# Substitutions in a minibinder against a bacterial DUF5615 protein

The starting design is a helical minibinder of 91 residues that lays its second helix against a bacterial DUF5615 domain-containing protein. All structures and binding outcomes here are computed predictions, not experimental measurements.

Target: MRIPKFITDVNVEKGVVDFLRDEGYDVKWVADLDVAMSDQRLLDLANKEQRILVTNDKDFGELTFLQKKLSVGIILIRIKGRKASDKVKLTKKLLQDHSDRLPNHFVVVSRTKFRFIPMGRSQ

Starting design: SMTPLEQLKQELKGIKKKLKEGMSKEEADDYAYGFYFLGDLFFAEMKGQKELKKKLTKALKALYKNPGSKEIAKEVIKYVKKVIKEYKKQQ

On the binder's helix 2, Glu26, Asp29 and Asp30 form salt bridges with target arginines, while Tyr33, Phe37 and Leu41 supply packing. Gln7 and Glu11 add polar contacts from helix 1. Each variant is compared with the incumbent, the best design so far, which only an improvement replaces.

## Y33I

Predicted affinity after Y33I stands about level with the incumbent's. Tyr33 lies against target Lys58, Glu62 and Arg78, hydrogen-bonding to Glu62. Isoleucine instead meets target Gly61 and Phe106 in a shifted pose, where new packing may offset lost polar contacts.

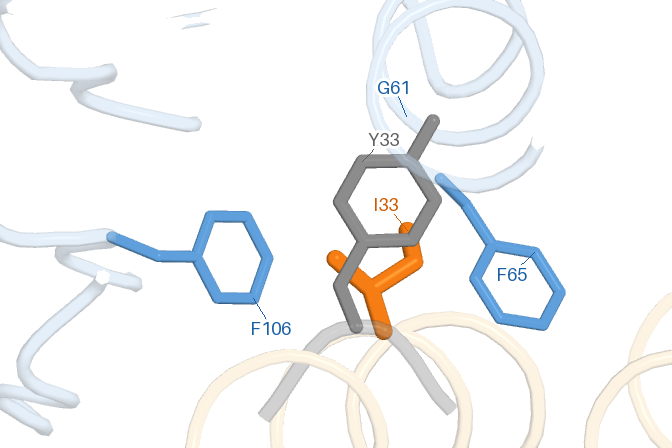
Y33I near target Gly61, Phe65 and Phe106, with the old binder laid onto the new pose (old side chain gray, new orange, target residues blue). Throughout, dashed lines are the polar contacts of just the one model drawn; a bond that most other predictions lack is treated as absent in the text.

## A44S

The computed effect of A44S is roughly neutral. Ala44, on helix 2, makes no lasting target contact, which may explain the tolerance, although the variant's pose is uncertain.

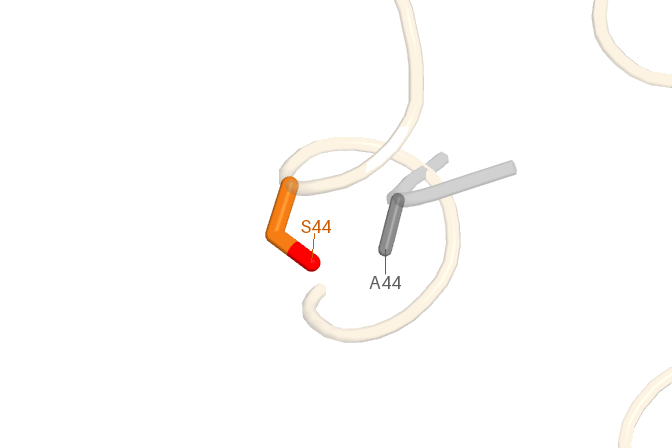
A44S, with no target residue close enough to draw.

## Y33F

Modeling suggests that the binder retains its affinity with Y33F. Removing the hydroxyl costs the hydrogen bond to target Glu62, but the ring keeps its neighbors and adds target Leu76, Phe106 and Val108. The hydroxyl appears dispensable.

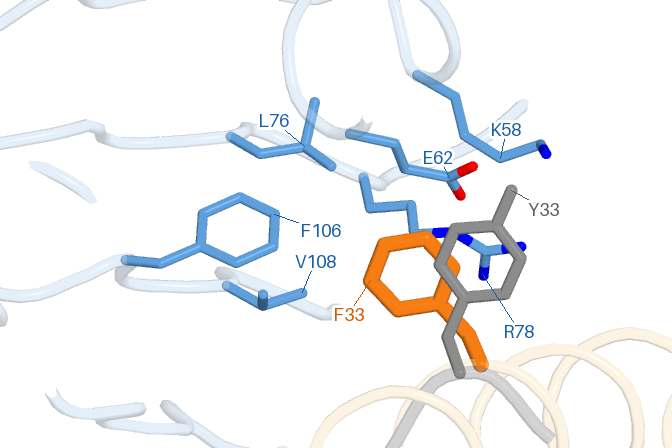
Y33F among target Lys58, Glu62, Leu76, Arg78, Phe106 and Val108.

## Q7G

With Q7G in place, predicted binding falls. Gln7 hydrogen-bonds to the backbone of target Phe116, a strand residue. The variant cannot be placed reliably, but glycine has no side chain to make that bond and may also loosen helix 1.

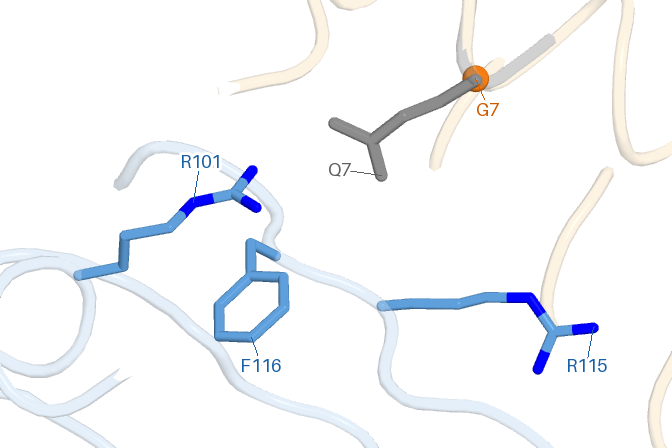
Q7G laid onto the earlier pose, near target Arg101, Arg115 and Phe116.

## F37K

F37K seems to leave modeled binding about unchanged. Phe37 contacts target Glu62, Phe65, Leu66, Phe106 and Ile117. Lysine keeps the last two and hydrogen-bonds to target Gln67, so its hydrocarbon stem may partly stand in for the ring.

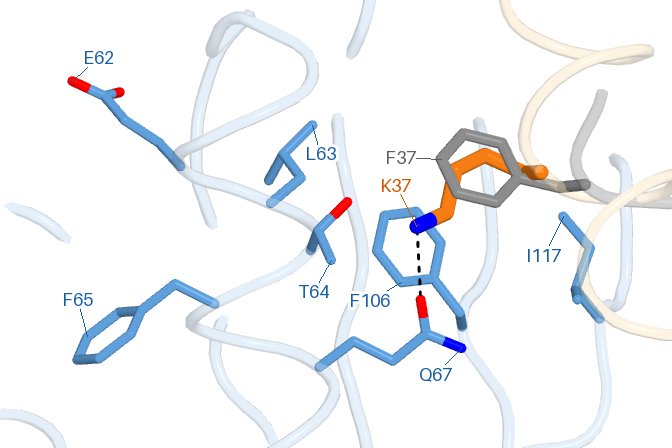
F37K with target residues including Gln67, Phe106 and Ile117.

## T57A

For predicted binding, T57A is neutral. Neither threonine nor alanine at this helix 3 position engages the target consistently.

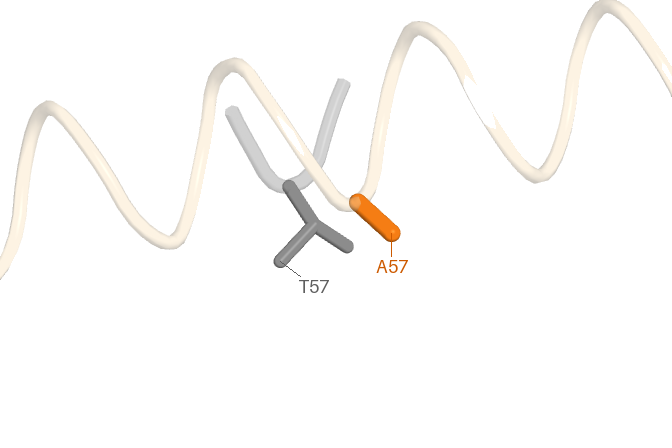
T57A, with no target residue in drawing range.

## E11Y

Computed affinity after E11Y stands below the incumbent's. Glu11 forms salt bridges from helix 1 to target Lys113 and Arg115. The variant's pose is unresolved, but losing a negative charge beside two basic residues is a plausible cause.

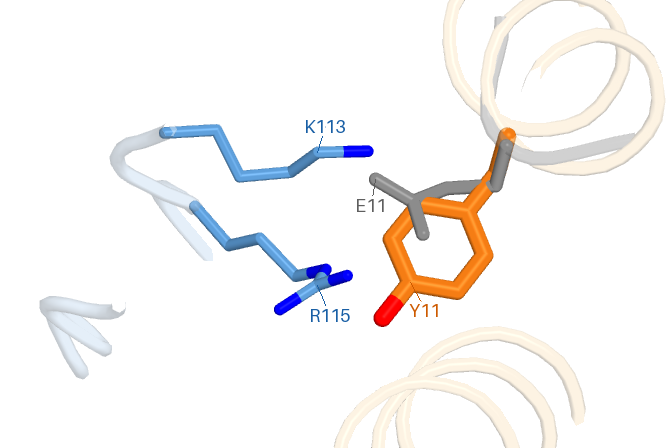
E11Y laid onto the earlier pose, beside target Lys113 and Arg115.

## L41R

The predicted effect of L41R is detrimental. Leu41 rests on target Ile117 and Pro118. No dependable pose emerges with arginine, whose charge probably suits this nonpolar patch poorly.

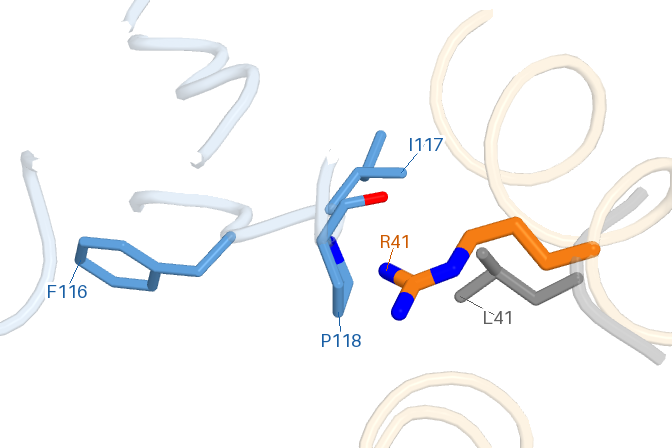
L41R laid onto the earlier pose, near target Phe116, Ile117 and Pro118.

## Y31Q

Modeling suggests that the binder loses affinity with Y31Q. Tyr31, on helix 2, only grazes target Lys113 and Arg115, and the variant's placement is uncertain. The contacts do not explain this loss.

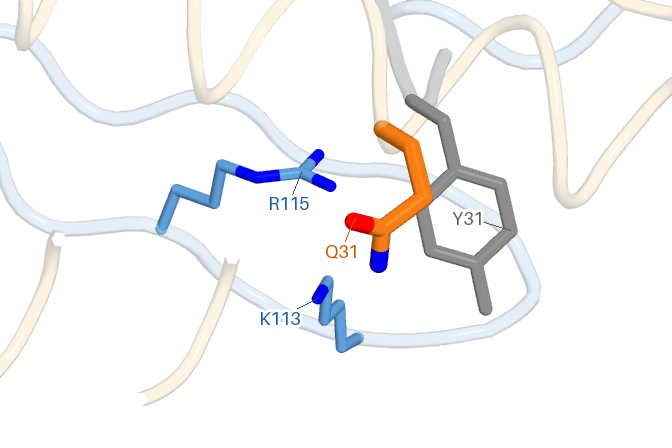
Y31Q near target Lys113 and Arg115.

## D30W

With D30W in place, modeled binding drops. Asp30 pairs with target Arg78 and Arg115. Tryptophan removes the charge and adds bulk, either of which could hurt, though there is no trustworthy pose to consult.

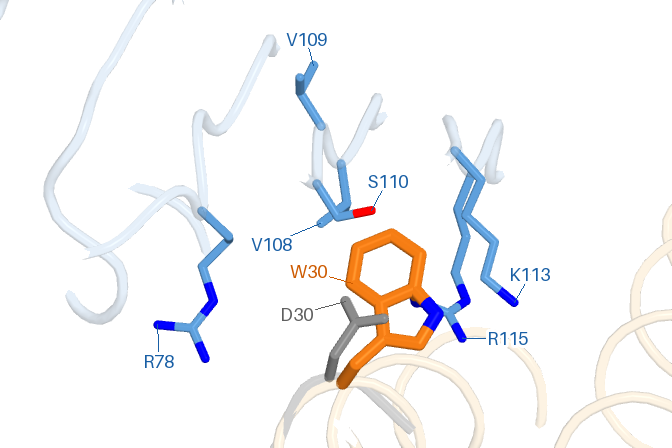
D30W with target residues including Arg78, Ser110 and Arg115.

## K82E

K82E seems neutral for predicted binding. This helix 4 position has no stable target contact with either charge. Elsewhere, binder Asp30 gains a hydrogen bond to target Thr112, without evident benefit.

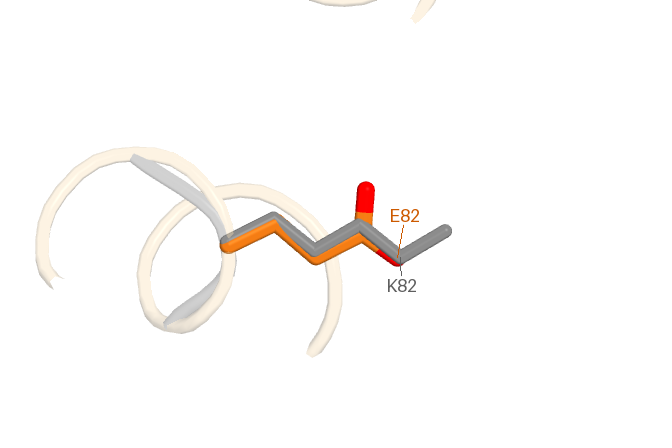
K82E, with the old binder laid onto the new pose and no target residue nearby.

## G34V

For predicted binding, G34V is beneficial, and this variant becomes the incumbent. Gly34 scarcely reaches target Arg115, whereas valine packs against it. Binder Leu38 also gains contact with target Ile117, and binder Asp29 a salt bridge to target Lys80. Valine probably fills a gap, and replacing flexible glycine may steady helix 2.

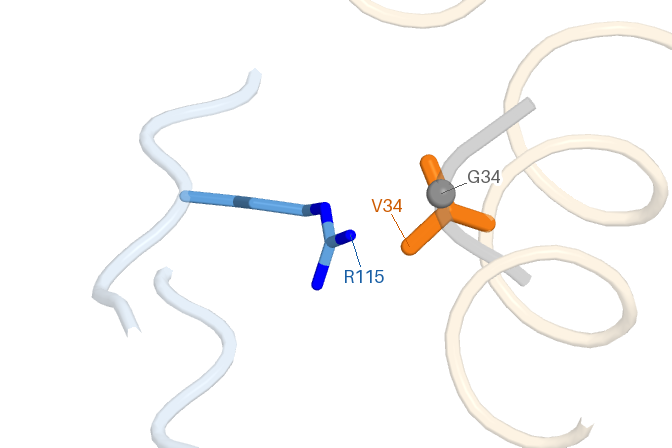
G34V beside target Arg115.

## L38R

Predicted affinity after L38R stands far below the incumbent's. Leu38, on helix 2, sits against target Ile117. The variant has no reliable pose, but as with L41R, the likely problem is a charge pressed onto a hydrophobic surface.

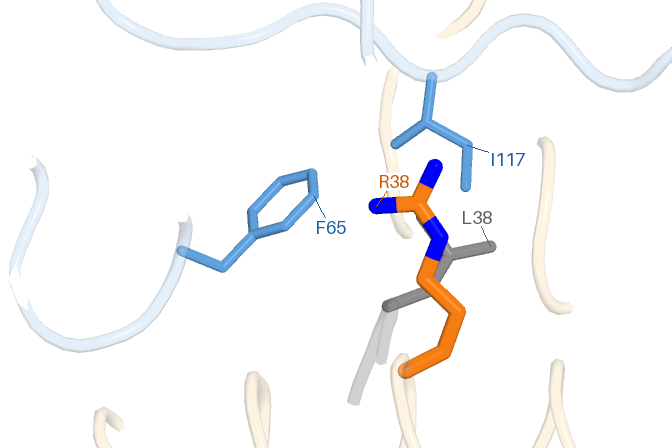
L38R near target Phe65 and Ile117.

## M2Q

The modeled effect of M2Q is about neutral. Met2, in a binder loop, brushes target Pro118, while glutamine finds no steady partner. Contacts from binder Asp30 to target Ser110 and binder Tyr33 to target Lys58 disappear at no apparent cost.

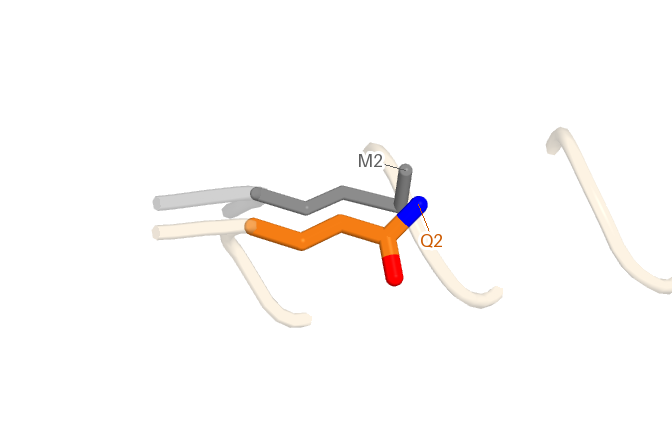
M2Q, with the old binder laid onto the new pose and no target residue in range.

## D29Q

Modeling suggests a large gain in affinity with D29Q, which joins G34V in the incumbent. Asp29's salt bridges to target Arg78 and Lys80 give way to a glutamine hydrogen bond with Arg78, and the pose shifts. The backbone of binder Glu26 now bonds to that arginine too. Binder Tyr33 trades packing on target Lys58 and Glu62 for packing on Phe60 and a hydrogen bond to the Lys58 backbone.

Exposed salt bridges often contribute little, because water already solvates their charges well. The longer, neutral side chain may let helix 2 settle into a better position.

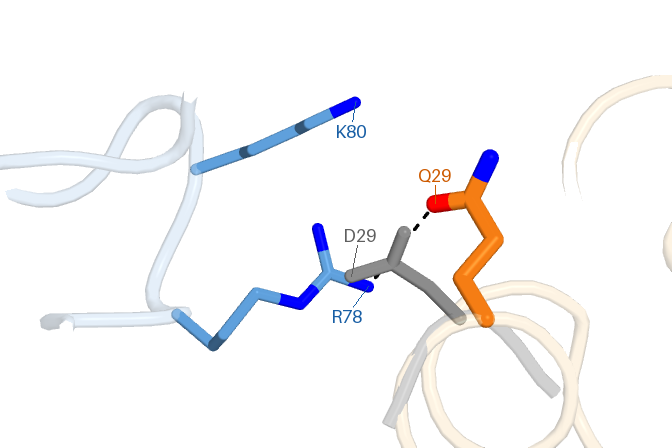
D29Q near target Arg78 and Lys80, with the old binder laid onto the new pose.

## L38V

With L38V in place, computed binding falls. Both side chains touch target Ile117, so the contacts alone offer no explanation. Valine is shorter and less favorable in helices, and either property could matter.

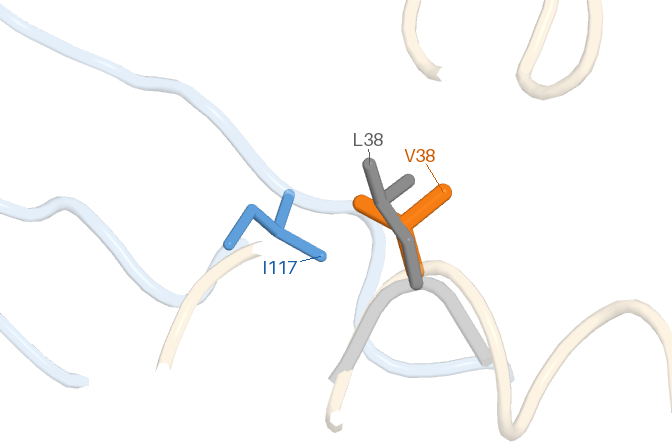
L38V beside target Ile117.

## F37L

F37L seems to help predicted binding and is carried forward. Leucine keeps the ring's contacts with target Leu63, Gln67, Phe106 and Ile117, gives up Thr64, and hydrogen-bonds through its backbone to Gln67. Binder Tyr36 gains packing on target Leu63 and hydrogen bonds to Thr64 and the Phe60 backbone. A smaller hydrophobic residue may fit more snugly against this target helix.

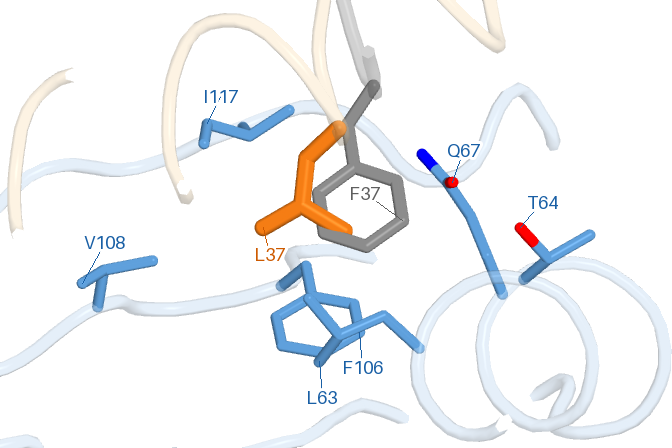
F37L among target Leu63, Thr64, Gln67, Phe106, Val108 and Ile117.

## Y33I alongside D29Q, G34V and F37L

For modeled binding, Y33I is beneficial here, and it is kept. In the incumbent, Tyr33 hydrogen-bonds to target Asp57 and the Lys58 backbone and contacts Phe60, Leu63, Leu76 and Arg78. Isoleucine retains only Leu63 and Arg78, and binder Tyr36 loses its recent gains. In exchange, binder Asp40 bonds to target Gln67, while binder Tyr64 bonds to the target's Lys58 backbone and leans on Asp59.

The smaller side chain may let helix 3 approach. The same substitution is neutral in the starting design, so its value appears to depend on its neighbors.

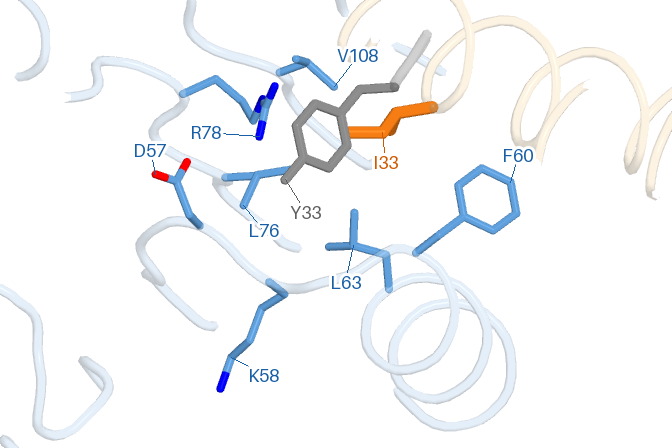
Y33I with target residues including Asp57, Lys58, Phe60, Leu63 and Arg78.

## The resulting design

The best design overall combines D29Q, Y33I, G34V and F37L. It is predicted to bind far better than the start, with a confidently modeled interface.

Final design: SMTPLEQLKQELKGIKKKLKEGMSKEEAQDYAIVFYLLGDLFFAEMKGQKELKKKLTKALKALYKNPGSKEIAKEVIKYVKKVIKEYKKQQ

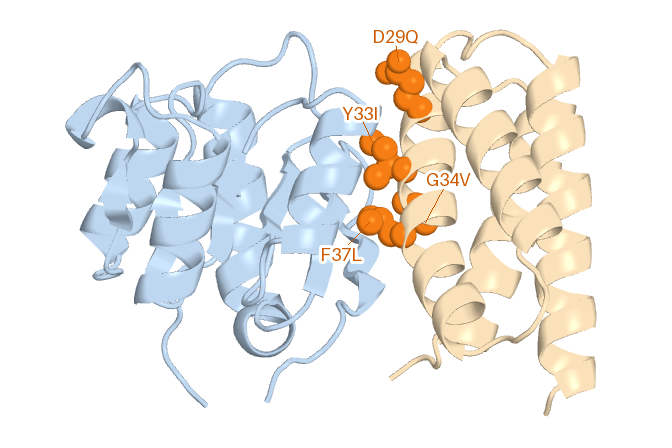
The final complex, with the target pale blue, the binder pale orange and side chains that differ from the start as orange spheres.

## What this target wants from a binder

The predictions favor an aliphatic face on helix 2. Binder Ile33, Val34, Leu37, Leu38 and Leu41 together cover target Leu63, Phe106, Ile117 and Pro118 and lie against Arg78 and Arg115. Binder Tyr36, Leu60, Lys61 and Tyr64 gather around target Phe60, though no variant tests those positions.

Around that face, the models favor acidic residues at binder positions 11 and 30, facing target Arg115 and Arg78, and glutamines at 7 and 29, bonding to the target's Phe116 backbone and Arg78. A basic patch need not be matched charge for charge: at position 29, glutamine does far better than aspartate.

The predictions disfavor arginine at binder positions 38 and 41, valine at 38, glycine at 7, aromatic replacements for the acids at 11 and 30, and glutamine in place of Tyr31.